The target is a group I intron-associated PD-(D/E)XK endonuclease from Bacillaceae, or possibly one domain of it: MNEAKKNSHMVGTVSELSVMLEYAKRGYTINLPTTPARYDFIAEKDGRSVKVQVKHGSTFNGERELLGFSKTPYNKRDVDVIAMFDSNDGTIYYIPTDHVEGMTSIRLRIEPYLYSVKSEKALIAEHYKKFIG

The starting design is a 70-residue minibinder: MRRITEREILIRFVQTVYLFAGGDPEAALRYWQRLKRRARRSGSTEEDIERLDTLEQQLREFLRFIEEER

Modelled complex:
């Protein structure tokens, strides 16, 4: 396996494990699906459960943005939280599925805009740094 | 559904990073240290930095264990 292909495979797995660890360290029980599912894991604590899908975003626009794709539109019935892992610095962003319902991509702006230019589809990463349990 | 524990998560993490580095302990550690340096510069949360520190410590412990088995 060449270095580029090995890196891509490992980043995906590292992303999932990193997000699982964050939930586990906060006292959640982590449950993995045994059959194909739209989420990567379910985190459970205090009788509540959270369906989490992990994405490691591709850097975009000169590392100013992260971009995550889904073949099927995001649906809050299938997934509660999309956790986007930034493979450049290990940051996890937590996006409620309602904020991206019906979309097939997530565009997360990491660098602040120089002007008040609104990108109608880009989410401001700074607003998604808070853990969602 | 299969439950996975924090200990299992840490073990799988270390194994994944070690495989990524092709069994090269220095490369594995350099990769993780690079992430930590970038996190500090980008203003990542204290929780992100703490997680990266925890995972680095687990990686260092694993690499020491491998070295002792030689």
């Amino acid at each position: 396996m060449n270095e580029a292909k090995k890196n891509s495979h490992m980043v995906g797995t590292v992303s999932e494990l990193s997000v699982m660890l964050e939930y586990a360290k906060r006292g959640y029980t982590i449950n993995l699906p045994t059959t194909p599912a739209r989420y990567d894991f379910i985190a459970e604590k205090d009788g509540r459960s959270v369906k989490v899908q992990v994405k490691h975003g591709s850097t975009f626009n000169g590392e100013r943005e992260l971009l995550g794709f889904s073949k099927t539109p995001y649906n809050k019935r299938d997934v509660d939280v999309i956790a986007m892992f930034d493979s450049n610095d290990g940051t996890i962003y937590y996006i409620p599925t309602d904020h991206v319902e019906g979309m097939t991509s997530i565009r997360l702006r990491i660098e602040p805009y120089l002007y008040s230019v609104k990108s109608e589809k880009a989410l401001i990463a700074e607003h998604y740094k808070k853990f969602i349990g | 559904m299969r439950r996975i524990t924090e200990r299992e998560i840490l073990i799988r993490f270390v194994q994944t990073v070690y495989l990524f580095a092709g069994g090269d302990p220095e490369a594995a550690l350099r990769y993780w240290q690079r992430l930590k340096r970038r996190a500090r510069r980008s203003g990542s949360t204290e929780e992100d930095i703490e997680r990266l520190d925890t995972l680095e410590q687990q990686l260092r412990e694993f690499l020491r264990f491998i070295e002792e088995e030689r």

The site centres on a target helix running from K6 to R26, with a strand and loop at T29 to T34 on one side and an acidic turn around D89 on the other. The binder's N-terminal loop lies along the strand, its helix 1 rests on the target helix, and its helices 2 and 3 meet the turn. All structures and binding effects here are computed, not measured. Each design is made from, and compared with, the best so far, called the template.

## Design 1: V17I, R38N and D48T

In the starting design, V17 in helix 1 grazes target V14, R38 in helix 2 packs against target N88 and D89, and D48 in helix 3 rests on target T91. It seems from the prediction that the triple variant binds about as strongly as the template, which stays in place.

N38 hydrogen-bonds to the backbone of target N88 and still meets D89, while I17 and T48 make only glancing contacts. Binder G43 loses its backbone hydrogen bond to target K129. The edits may each be neutral or may offset one another.

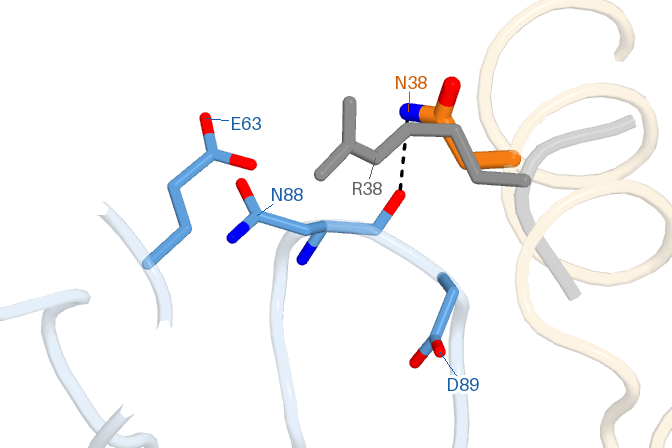
R38N beside target E63, N88 and D89, with the old side chain in gray, the new one in orange and target residues in blue. Only one of the repeated predictions is pictured each time, with dashes for its possible hydrogen bonds; only those that persist from model to model count as bonds in the text.

## Design 2: M1I, F13Y and R51E

Binder M1 packs against target N31, L32, P33 and I42, and F13 in helix 1 against target V14. R51 in helix 3 forms a salt bridge with target E22, hydrogen-bonds to the G90 backbone and lies on I92. On this prediction, the three edits would make binding far weaker, and none is kept.

The complex cannot be modelled reliably. R51E is a plausible cause, since it puts a negative charge beside target E22, but its effect cannot be separated from the others.

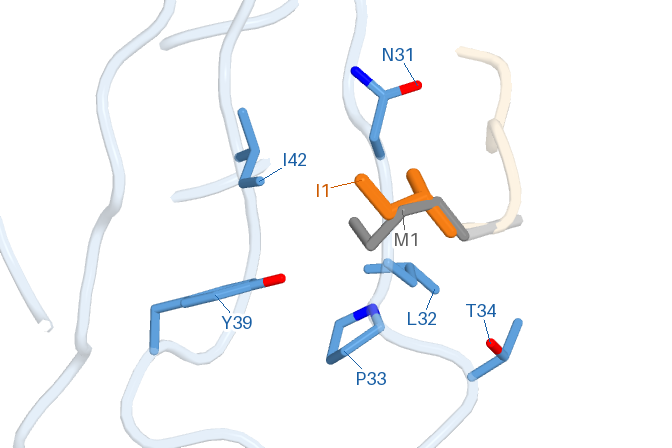
M1I with target N31, L32, P33, T34, Y39 and I42.

## Design 3: A39Q

Binder A39, in helix 2, sits against target D89. With glutamine swapped in, the binder is expected to bind much like the template, which is unchanged.

Q39 keeps the packing and adds a hydrogen bond to the backbone of target D89. That bond may only repay the cost of fitting and desolvating a longer polar side chain.

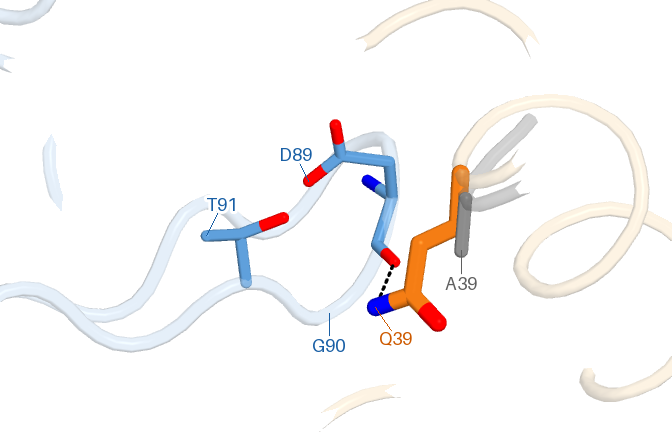
A39Q with target D89, G90 and T91.

## Design 4: R38I

This edit replaces only the binder arginine that lies across target N88 and D89. The variant appears, as modelled, to bind less strongly than the template and is dropped.

I38 touches only target D89, and binder G43 loses its bond to target K129, as it did without a net penalty in design 1. The likelier cause is that isoleucine offers this polar turn neither a charge nor a hydrogen bond.

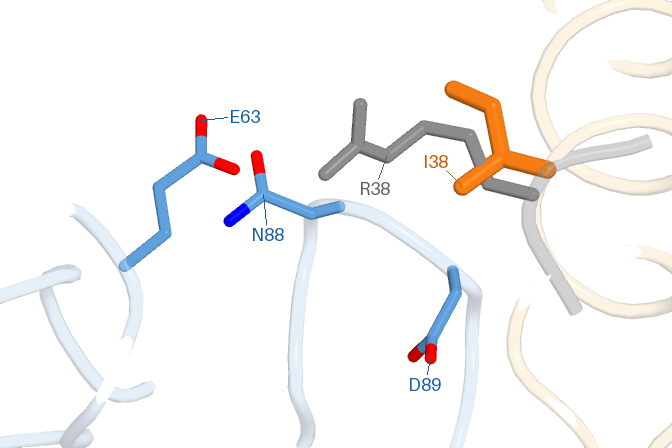
R38I with target E63, N88 and D89.

## Design 5: G22Y

Binder G22 lies in the loop between helices 1 and 2 and has no consistent contact with the target. The prediction is that G22Y would make binding far weaker, so glycine stays.

No dependable bound structure emerges, and there is no lost G22 contact to explain the result. The ring may be too bulky, or the loop may need backbone angles that only glycine adopts easily.

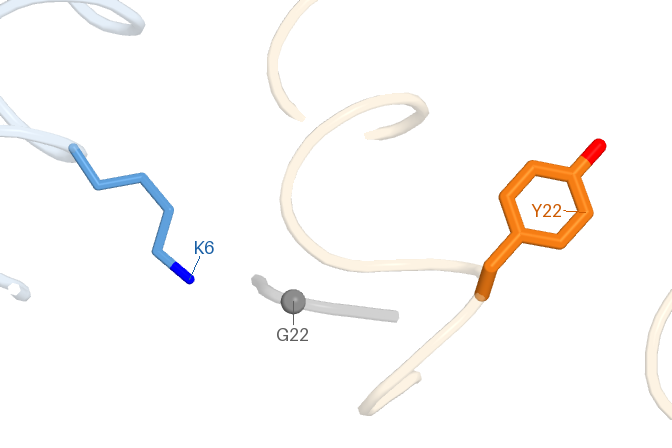
G22Y near target K6, with the variant laid onto the earlier design's pose.

## Design 6: R3M

Binder R3, in the N-terminal loop, packs against target T29. Swapping in methionine leaves predicted binding about the same, and the template is retained.

M3 rests on target T29 just as arginine does. The contact probably uses the nonpolar length of the side chain, with little need for its charge.

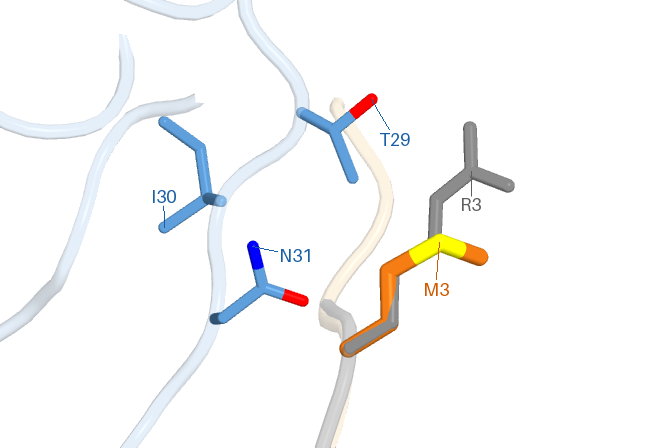
R3M with target T29, I30 and N31.

## Design 7: G22A

This edit adds a single methyl group to the binder's loop glycine, which has no regular partner on the target. The variant seems, by computation, to bind far less strongly than the template and is set aside.

Again the binder cannot be placed with confidence. With alanine as damaging as tyrosine, bulk is a poor explanation. More likely, glycine permits the turn that positions the first two helices.

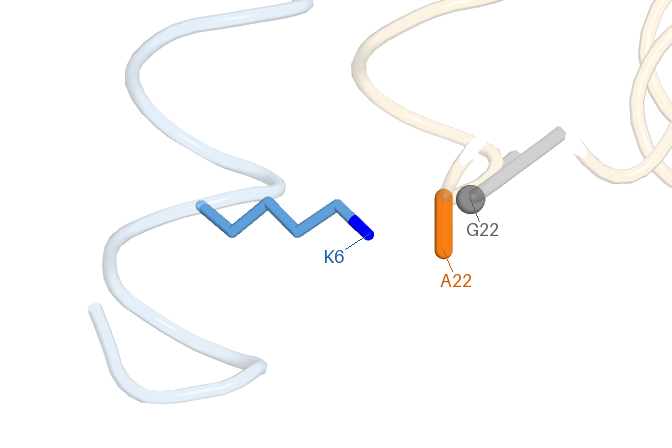
G22A near target K6.

## Design 8: R51N

Here a short, neutral amide replaces the binder arginine that links target E22, G90 and I92. On this prediction, R51N would weaken binding greatly, and it is not carried forward.

N51 merely brushes target S18, L21, E22 and K25. New packing of binder F13 on target L17 does not compensate. Asparagine apparently lacks both the charge to pair with E22 and the reach to bond with G90.

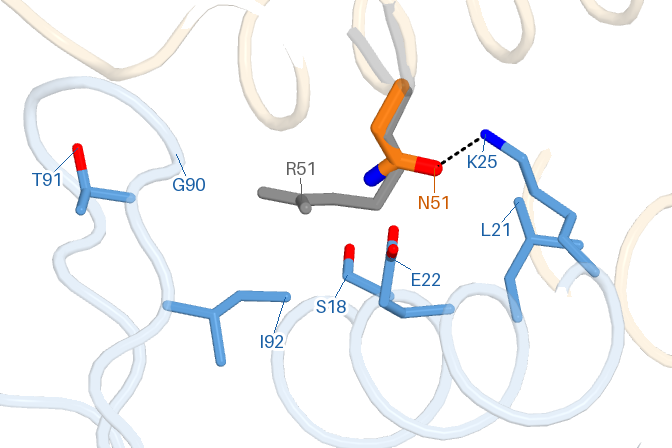
R51N with target S18, L21, E22, K25, G90, T91 and I92.

## Design 9: I4V, F20E and R38T

Binder I4 pairs its backbone with target I30 and packs against I30 and L32. F20, in helix 1, lies on target N7 and M10, and R38 on target N88 and D89. With all three swapped, the design ends up a weaker predicted binder, and the template stands.

V4 and T38 keep their predecessors' partners, while E20 hydrogen-bonds to target H9 and packs on H9 and M10. Binder helices 1 and 2 gain some packing, but G43 and T45 lose target K129. Removing the aromatic ring or putting another β-branched residue at 38 could be responsible, though neither is isolated.

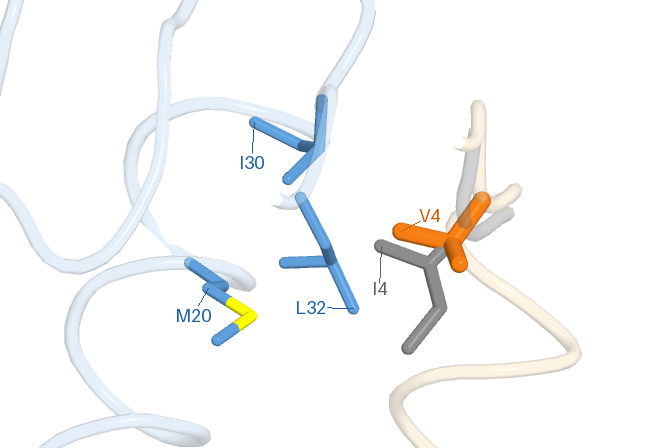
I4V with target M20, I30 and L32.

## Design 10: A39K

Lysine replaces the binder alanine that faces target D89. The modelled variant binds far less strongly than the template and is discarded.

K39 packs on target D89 and T91 and hydrogen-bonds to T91, but forms no salt bridge. Binder S44 loses its own bond to T91, and G43 and T45 both lose target K129. Lysine seems to displace the loop after helix 2, so a seemingly complementary charge brings no benefit.

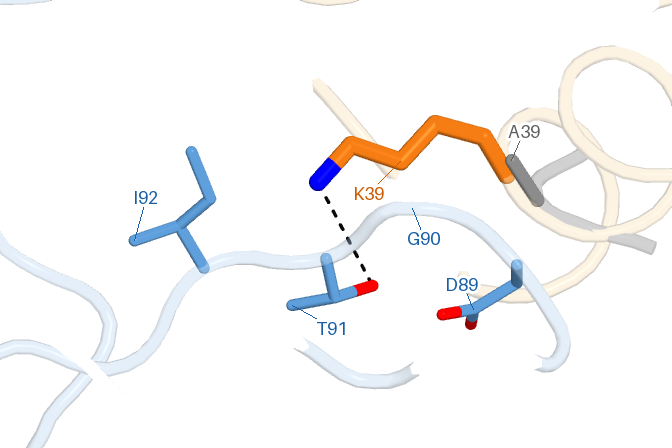
A39K with target D89, G90, T91 and I92.

## Design 11: A39E

Glutamate now takes the place of the same alanine against target D89. A39E is predicted to make binding far weaker, and alanine remains.

The prediction yields no trustworthy complex. Glutamine is nearly the same size and is tolerated, which points to repulsion from target D89 and the loss of an amide hydrogen-bond donor.

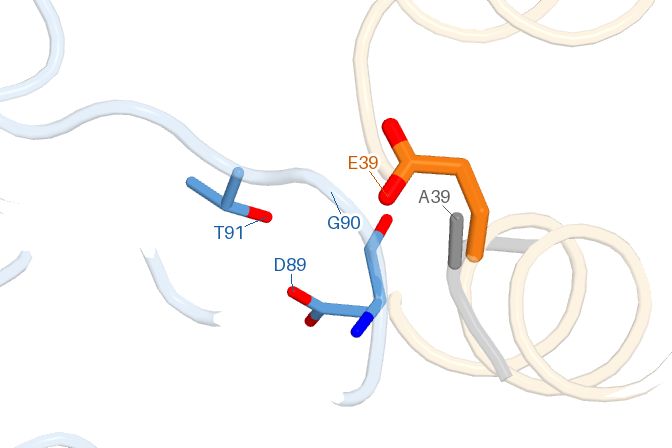
A39E with target D89, G90 and T91.

## Design 12: L10K, R38K and L52Q

Binder L10 in helix 1 packs on target L21, R38 meets target N88 and D89, and L52 in helix 3 lightly touches target D89 and G90. Swap in these edits and the binder is expected to match the template, which is kept.

K10 still packs on target L21, presumably through its methylene groups. K38 stays against target D89, and Q52 hydrogen-bonds to the D89 backbone and packs on G90. Binder R51 also gains contact with target L21. Together these polar replacements appear tolerable, although individual gains and losses could be hidden.

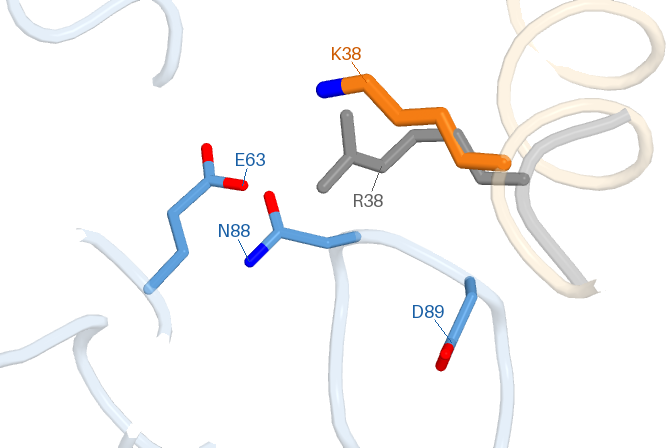
R38K with target E63, N88 and D89.

## Design 13: A39L

This edit puts a branched, nonpolar side chain where binder A39 meets target D89. It appears that the variant binds far less strongly in the prediction, and it is not adopted.

No convincing bound arrangement is found. Leucine probably crowds the turn without supplying the hydrogen bond that lets glutamine fit.

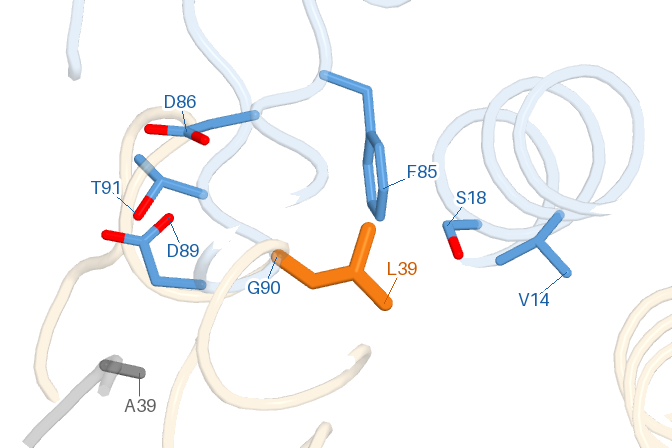
A39L laid onto the earlier design's pose, with target V14, S18, F85, D86, D89, G90 and T91.

## Design 14: S42R

Binder S42, at the end of helix 2, hydrogen-bonds to target D89. On this prediction, S42R would make binding stronger, and the variant becomes the template.

R42 forms salt bridges with target D86 and D89 and packs against I110. Elsewhere, binder F20 gains target H9 and G43 loses its bond to target K129. The gain probably comes from a long, positive side chain spanning neighbouring carboxylates, from a position that has more room than 39.

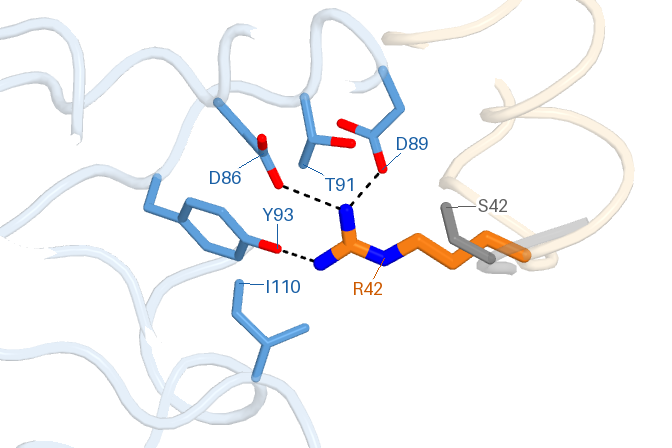
S42R with target D86, D89, T91, Y93 and I110.

## Design 15: I4L

Binder I4 pairs with the backbone of target I30 and lies against I30 and L32. With leucine swapped in, computed binding is about level with the S42R template, which continues.

L4 reproduces all of these contacts, and binder F20 shifts from target H9 to N7. Backbone pairing and a medium-sized nonpolar side chain seem to matter more here than the branching pattern.

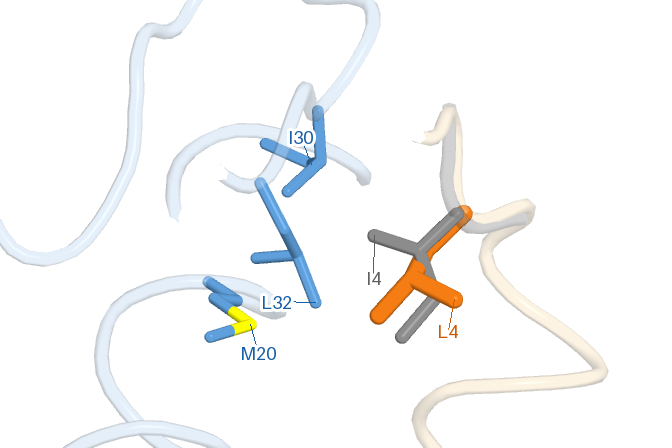
I4L with target M20, I30 and L32.

## Design 16: Y31D

In the current template, Y31 in helix 2 packs against target M10. The Y31D variant is predicted to bind less strongly, so tyrosine is retained.

D31 makes no lasting contact with the target. Binder R38, T45 and D48 also lose packing around the acidic turn and target K129, although binder E6 gains target A24. A short, charged side chain cannot cover the methionine, and the wider losses suggest that the ring helps seat helix 2.

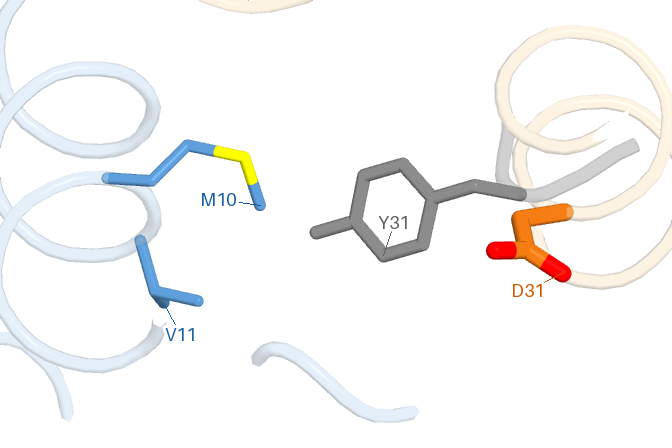
Y31D with target M10 and V11.

## Design 17: R51F

Binder R51 now packs on target S18 and I92 while keeping its salt bridge to E22 and its bond to the G90 backbone. According to the prediction, R51F would make binding far weaker, and arginine stays.

F51 packs against target L21, E22 and K25 but can make neither polar interaction. Binder S44 and T45 lose target T91 and K129, and the packing of helix 1 shifts. Taken with R51N, this suggests that neither bulk nor polarity alone replaces arginine's charge and reach.

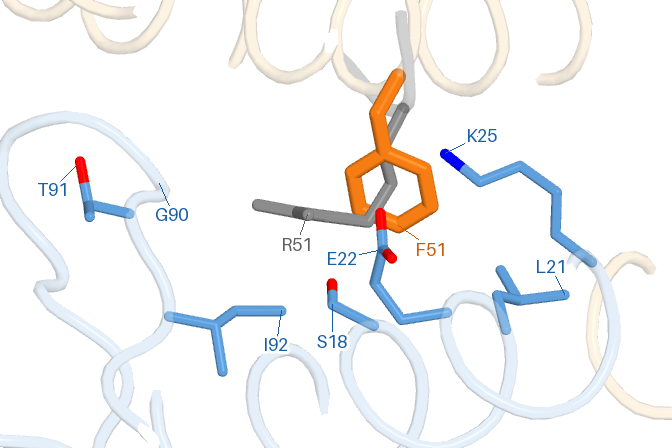
R51F with target S18, L21, E22, K25, G90, T91 and I92.

## Design 18: F13V, F20Y and D48T

In the template, F13 only skims target V14 and L17, and F20 packs on target H9 and M10. D48 rests on target T91 and hydrogen-bonds to the I92 backbone. Swap in these edits and the design ends up a stronger predicted binder, replacing the template.

V13 packs on target L17, Y20 hydrogen-bonds to target N7 while packing on N7 and M10, and T48 lies on target G90. Binder E6 gains target A24 and K25, G43 recovers its bond to K129, and W32 loses target V14. A closer fit of helix 1, the new hydroxyl and one less negative charge near the acidic turn could all contribute, but no variant separates them.

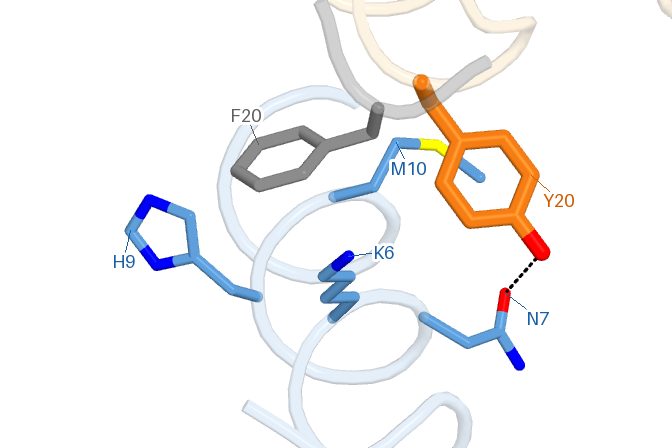
F20Y with target K6, N7, H9 and M10.

## The final design and the target's preferences

The best design carries F13V, F20Y, S42R and D48T: MRRITEREILIRVVQTVYLYAGGDPEAALRYWQRLKRRARRRGSTEETIERLDTLEQQLREFLRFIEEER

It is predicted to bind far more strongly than the starting design, with a confidently modelled interface in which R42 also pairs with target E63.

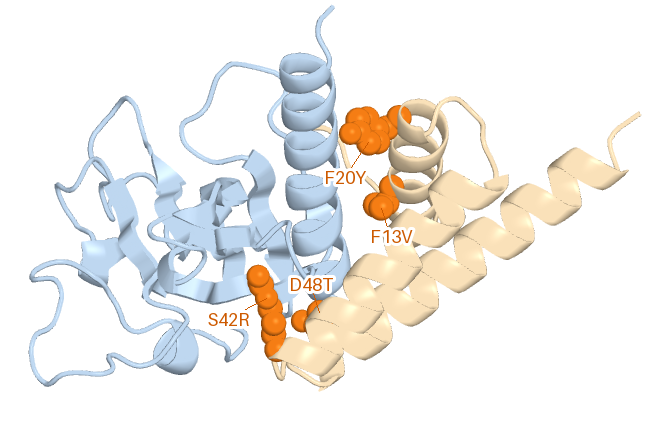
The whole final complex, with the target in pale blue, the binder in pale orange and the side chains that differ from the start as orange spheres.

The predictions favor arginine at binder position 51, joining target E22 and the G90 backbone, and at 42, among target E63, D86 and D89. Positive charge must be well placed, however. Position 39 accepts alanine or glutamine, while lysine, glutamate and leucine are all strongly disfavored. At 38, arginine or perhaps lysine or asparagine suits the polar turn, and isoleucine is best avoided.

Along the target helix, the modelled interface relies on packing by binder positions 6, 9, 10, 13, 16 and 55 over the stretch from target M10 to K25. The predictions favor tyrosine over aspartate at 31, beside target M10, and support V13, Y20 and T48 as a set. At the target strand, binder positions 2 and 4 supply backbone pairing, with isoleucine or leucine at 4 and some latitude at 3. Binder position 22 is best left as glycine, even though it makes no steady contact with the target.